Q: The target is a BFN domain-containing protein from a Marinimicrobia bacterium.

Target sequence: MINVEVNKISYHPPSKGYAVLLQELGGNKQLPIVVGSNEAQAIALAYEGIEMPRPMTHDLLNEIIDSFEAKISKIIINNLSKGTFFAQVFIRTKNNTEIKIDSRPSDAIAIALKSLAPIFATK

Starting minibinder: QSELEREARKIYFRLAREYGDNPKAAQVPFLFEFRDQFPDKYDLSDEELRELAREFNKRYEKYKEEERNQ

Predicted complex (target, then binder):
Amino acid sequence: MINVEVNKISYHPPSKGYAVLLQELGGNKQLPIVVGSNEAQAIALAYEGIEMPRPMTHDLLNEIIDSFEAKISKIIINNLSKGTFFAQVFIRTKNNTEIKIDSRPSDAIAIALKSLAPIFATK
Amino acid sequence: QSELEREARKIYFRLAREYGDNPKAAQVPFLFEFRDQFPDKYDLSDEELRELAREFNKRYEKYKEEERNQ
């Protein structure tokens, strides 16, 4: 399991979607994840720290988590099969228990960027 | 390219108005909306599209500045 950061988001002409490039912190491993336009925009706005004029779903999710006095402790990106990924969001509750929630990689990345939570990838 | 400039201006100025006092923020959604509307029509790299966004932000800010001085 490696600690990664979002390096860049590039238009991916073959899929007409976007490649979100995850870069190993302190290493040279890279993991491209292809996502759709709406997913890539959410990640880009979170990456740049830009607030939309309209409320974003990921902002609401973080506010809900905060209202329960919980914190996102990390996310993990897992490879399900060739080029198919899923994510797990780890939440530390007020009572110091840990909750694991299944998520799309794009959503997990966006909320991690907004909450400054560490991002990890397997293998 | 005059068609390209008309289309880019239309998208950028609409988005920039939504951001009020921070029109520069429109540069990010502009990239995605332009690609969504014209996926195959213009042969622009990501870098060229970013330059286009910066150019139209400059034009928008000049337009707003001129509007205030009238």
């Amino acid at each position: 399991m490696i600690n990664v950061e979002v390096n860049k988001i590039s238009y991916h002409p073959p899929s007409k979607g976007y490649a979100v490039l995850l870069q190993e912190l302190g290493g040279n491993k890279q993991l491209p994840i292809v996502v759709g336009s709406n997913e890539a925009q959410a990640i880009a706005l979170a990456y740049e720290g830009i607030e939309m004029p309209r409320p974003m779903t990921h902002d609401l999710l973080n506010e809900i988590i905060d209202s329960f006095e919980a914190k996102i402790s990390k996310i993990i990106i897992n490879n399900l099969s060739k080029g198919t990924f899923f994510a797990q969001v780890f939440i530390r509750t007020k009572n110091n228990t840990e909750i694991k929630i299944d998520s799309r990689p794009s959503d997990a990345i966006a909320i991690a960027l907004k909450s400054l939570a560490p991002i990890f990838a397997t293998k | 390219q005059s068609e390209l400039e008309r289309e880019a201006r239309k998208i950028y100025f609409r988005l920039a108005r939504e951001y009020g006092d921070n029109p520069k923020a429109a540069q990010v959604p502009f990239l995605f909306e332009f690609r969504d509307q014209f996926p195959d029509k213009y042969d622009l790299s990501d870098e060229e599209l970013r330059e286009l966004a910066r150019e139209f932000n400059k034009r928008y800010e000049k337009y707003k500045e001129e509007e205030r001085n009238q």

A: All structures and effects of edits here are computed predictions, not measurements.

Q: Binder R35 rests against target Y11, and binder D36 hydrogen-bonds to target S37. What happens to binding with R35L and D36I?

A: It probably deteriorates sharply, so the starting design remains the running best. The mutant has no reliable placement. Losing D36's hydrogen bond may contribute, but the two edits cannot be separated.

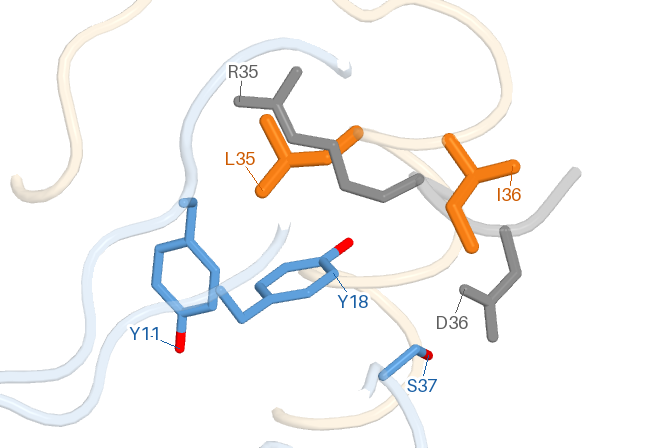
R35L and D36I near target Y11, Y18 and S37, with old side chains gray, new ones orange and target residues blue. The close-ups each come from a single predicted structure, whose polar contacts are dashed; the discussion ignores those that don't recur across predictions.

Q: In binder helix 2, P29 grazes target Q41 and L45, while R35 meets target Y11. True or false: P29L with R35Y changes binding very little.

A: False; predicted binding improves, and both edits are kept. L29 settles against target Q41 and L45, and Y35 against target Y11 and Y18. Binder F32 gains target I9, while its backbone and binder D36 hydrogen-bond to target Y18. Fuller hydrophobic and aromatic packing probably helps.

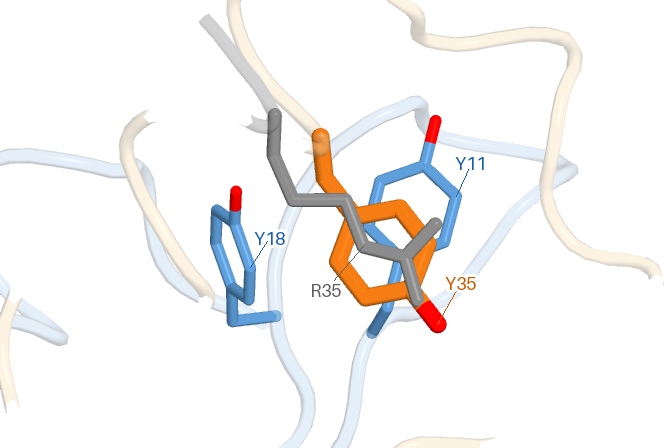
R35Y beside target Y11 and Y18.

Q: Binder Q27 and E65, in helices 2 and 3, make no lasting target contact. Assume Q27M and E65A are introduced. Is binding predicted to drop?

A: Yes, it is predicted to drop. Neither new residue engages the target, yet binder V28, L29 and P39 lose contacts with target A44, L45 and Y11, respectively. The cause is unclear.

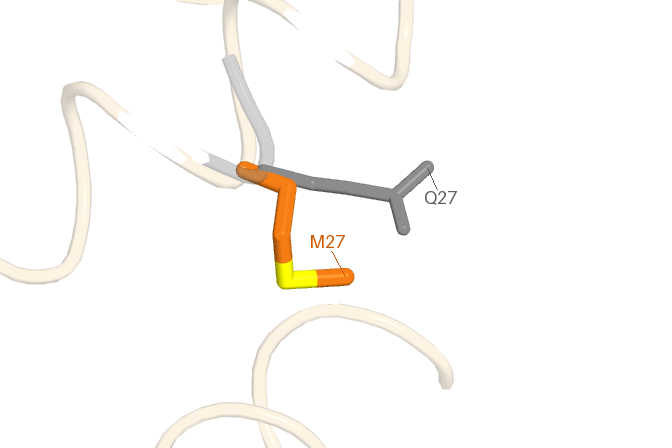
Q27M, with no target residue close enough to draw.

Q: Binder loop residue Y42 lies against target Y11 and P13; binder D46 brushes target I9, S10 and Y11. What happens with Y42V and D46S?

A: Binding probably deteriorates greatly. V42 retains only target Y11, S46 has no stable contact, and binder P39 loses target Y11 and K16. Valine may be too small to seat this loop.

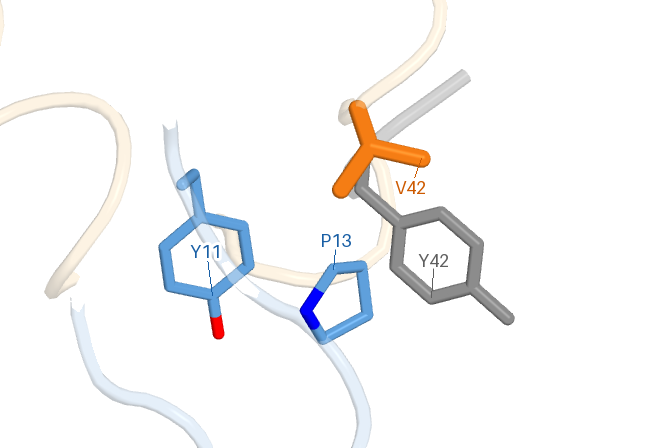
Y42V beside target Y11 and P13.

Q: Binder F32 nestles among target I9, Y18, A40, Q41 and A44; binder D46 skims the target's I9–Y11 strand. True or false: F32L with D46E changes little.

A: False; predicted binding deteriorates severely, with no dependable bound arrangement. Leucine may not fill the ring's space, though neither edit is tested alone.

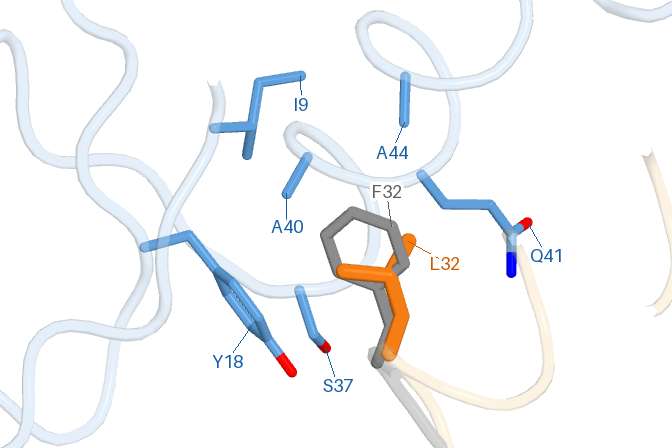
F32L among target I9, Y18, S37, A40, Q41 and A44.

Q: Assume Y42W and D46H, where the binder touches target Y11 and P13 and skims that strand. Is binding predicted to drop?

A: Yes, a steep drop is predicted. W42 keeps both partners and H46 hydrogen-bonds to target I9's backbone, but binder P39 again loses target Y11 and K16. The bulkier pair may displace the loop.

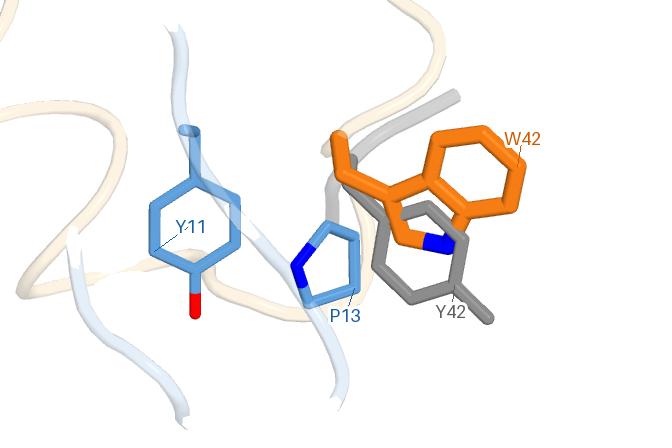
Y42W beside target Y11 and P13.

Q: Binder A25 touches target M52, and binder Y35 touches target Y11 and Y18. What happens with A25V and Y35W?

A: Binding probably weakens greatly, although those contacts persist and binder R50 gains a salt bridge to target E48. Binder P39 trades its hydrogen bond to target Y11 for packing and loses target K16. Extra bulk may disturb the fit.

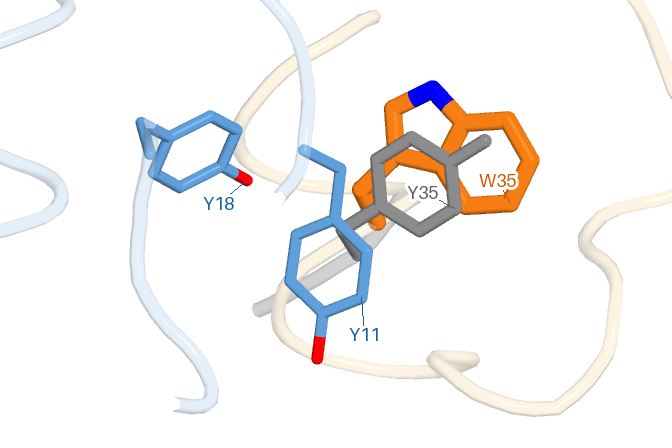
Y35W beside target Y11 and Y18.

Q: Binder Y35 leans on target Y11 and Y18; binder D36 hydrogen-bonds to target Y18 and S37. True or false: Y35F with D36G changes little.

A: False; predicted binding deteriorates. The binder shifts, F35 only grazes the two tyrosines, and G36 bonds to target Y18 through its backbone. The deleted polar groups may help position helix 2, which glycine could also loosen.

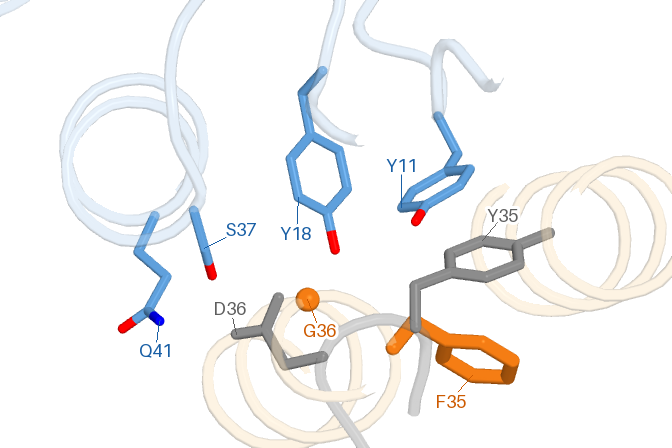
Y35F and D36G near target Y11, Y18, S37 and Q41.

Q: Binder Y19, in helix 1, meets target M52, while binder Y35 meets target Y11 and Y18. Assuming Y19F and Y35R, is binding predicted to drop?

A: Yes, it is predicted to fall a long way. The binder docks differently, with F19 against target Y18, S37 and Q41, and R35 lacking a stable partner. Losing the ring at 35 may undermine the earlier arrangement.

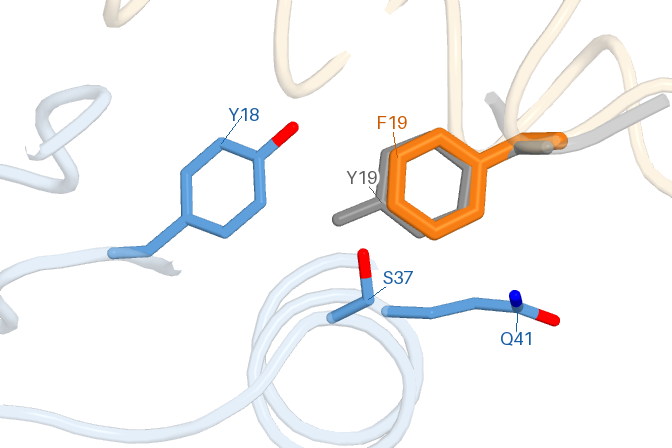
Y19F near target Y18, S37 and Q41, with the old binder laid onto the mutant's pose.

Q: Binder E18 has no regular target contact, and binder L31 brushes target Y18. What happens with E18K and L31M?

A: Binding probably improves, making this mutant the running best. K18 still lacks a partner, M31 lightly touches target I9 and Y18, and binder D46 gains a hydrogen bond to target S10. These small changes do not clearly explain the gain.

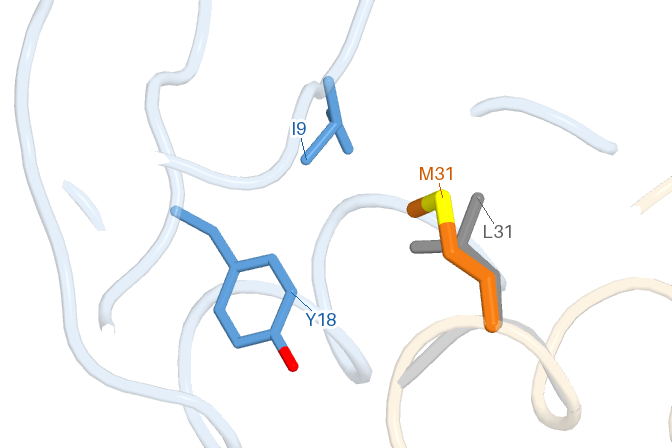
L31M beside target I9 and Y18.

Q: Binder Y19 rests on target M52, and binder F32 fills the site between target I9, Y18 and the helix carrying A40. True or false: Y19Q with F32E changes little.

A: False; predicted binding deteriorates sharply, and the placement becomes uncertain. Burying a charge in that largely nonpolar site is probably costly, and Y19's ring is gone too.

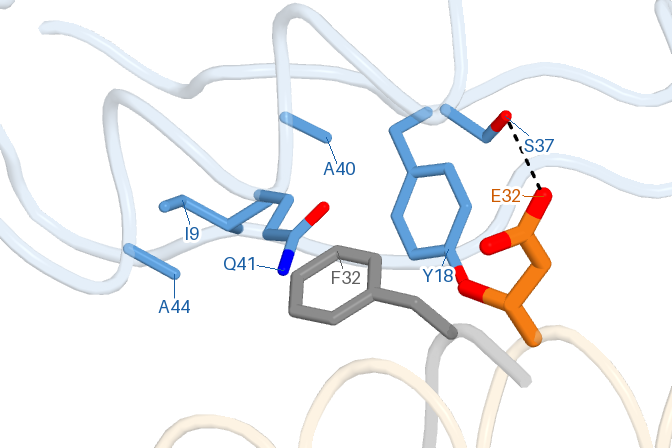
F32E among target I9, Y18, S37, A40, Q41 and A44.

Q: Binder F32 occupies that same site, and binder D46 bonds to target S10. Assume F32N and D46N. Is binding predicted to drop?

A: Yes, a large drop is predicted, again without a reliable pose. Asparagine is neutral but likely too small and polar to replace phenylalanine.

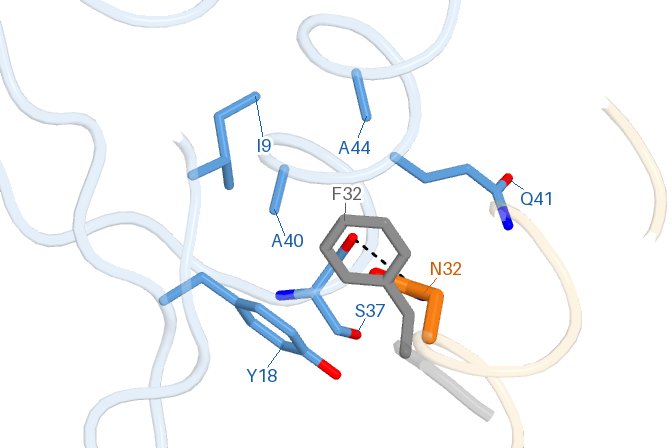
F32N among target I9, Y18, S37, A40, Q41 and A44.

Q: Binder loop residue N22 hydrogen-bonds to target E51's backbone, and binder D46 to target S10. What happens with N22Y and D46E?

A: Binding probably improves, and both edits join the running best. Y22 covers target E51, M52 and P53, while E46 touches target S10 and hydrogen-bonds to target Y11's backbone. Binder Y19, A25 and V28 also gain packing. A broad ring and a longer acid may secure both ends of the interface. D46E's presence here suggests that F32L drove the loss when those two were paired.

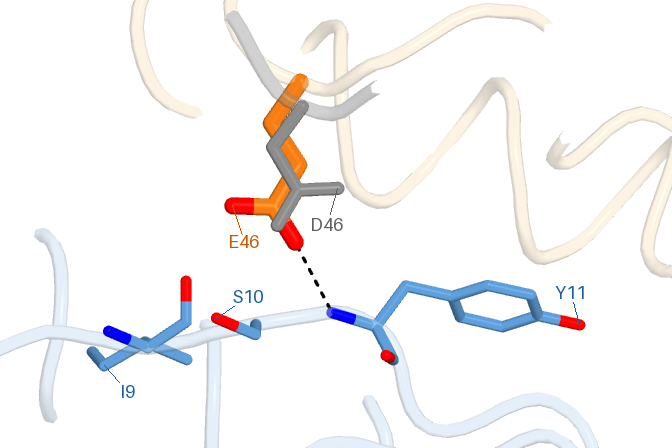
D46E beside target I9, S10 and Y11.

Q: Binder Y19 now contacts target M52 and P53; binder Y35 still contacts target Y11 and Y18. True or false: Y19M with Y35H changes little.

A: False; predicted binding deteriorates greatly, and no trustworthy complex emerges. Replacing both tyrosines may thin the packing at two patches at once.

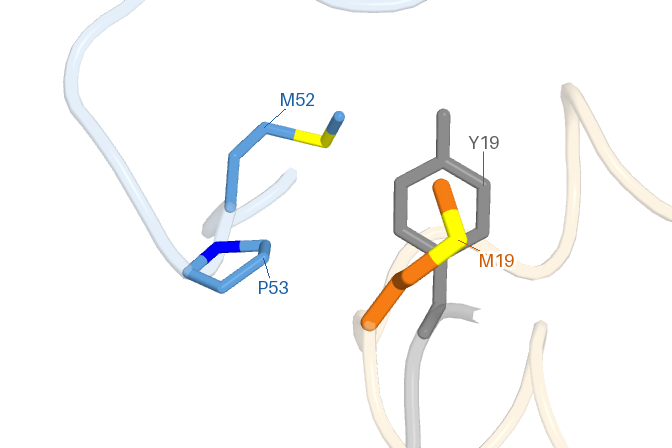
Y19M near target M52 and P53, with the mutant laid onto the earlier design's pose.

Q: Binder L29 sits against target Q41 and L45, and binder E46 engages target S10 and Y11. Assume L29S and E46D. Is binding predicted to drop?

A: Yes, it is predicted to drop. S29 hydrogen-bonds to target Q41 but leaves L45, D46 merely brushes target I9 and S10, and binder D36 loses its bond to target Y18. Both replacements may be too short.

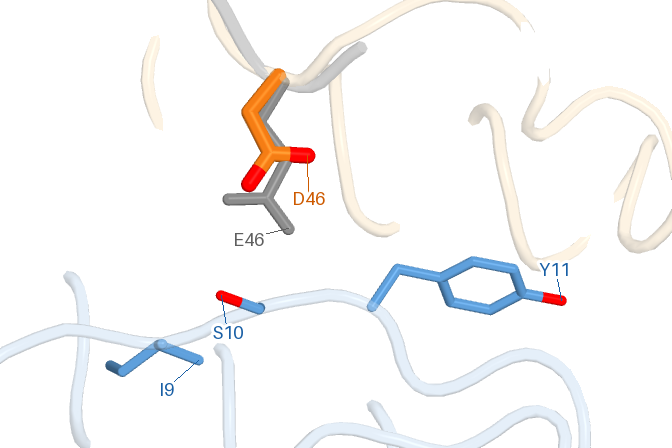
E46D beside target I9, S10 and Y11.

Q: Binder F32 lies between target I9, Y18 and the A40 helix; binder D36 bonds to target Y18 and S37. What happens with F32M and D36T?

A: Binding probably deteriorates severely, leaving no dependable placement. Flexible methionine may substitute poorly for a flat ring, and threonine may not reproduce aspartate's hydrogen bonds.

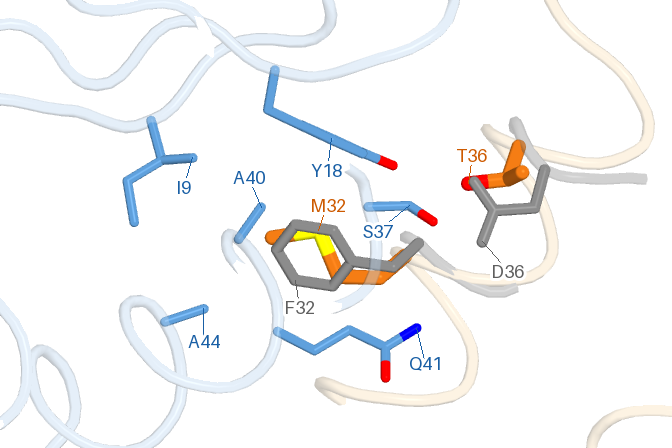
F32M and D36T among target I9, Y18, S37, A40, Q41 and A44.

Q: Which design is best overall?

A: The one carrying E18K, N22Y, P29L, L31M, R35Y and D46E. It is predicted to bind far better than the start, with a confidently modelled interface.

Final sequence: QSELEREARKIYFRLARKYGDYPKAAQVLFMFEFYDQFPDKYDLSEEELRELAREFNKRYEKYKEEERNQ

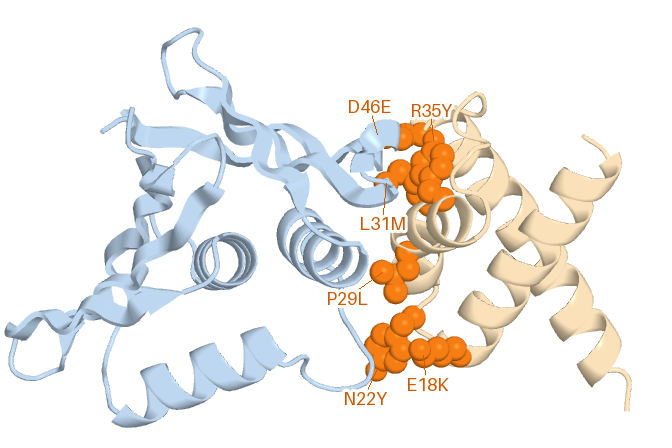
The final complex, with the target pale blue, the binder pale orange and side chains differing from the start as orange spheres.

Q: What does this target want from a binder?

A: Since edits come in pairs, individual preferences are inferences. The predictions favor a central helix with phenylalanine at 32 among target I9, Y18, A40, Q41 and A44, tyrosine at 35 against target Y11 and Y18, and aspartate at 36 bonding to target Y18 and S37. Nonpolar binder V28 and L29 cover the target helix around L45.

On one flank, they favor binder tyrosines at 19 and 22 and a small alanine at 25 against the target's M52 loop. On the other, they favor binder P39 and Y42 around target Y11, with glutamate at 46 reaching that residue's backbone.

They disfavor nonaromatic replacements for binder F32, shortening 29 and 46 together, and every tested pair that replaces binder Y19, Y35, D36 or Y42, even with a larger ring.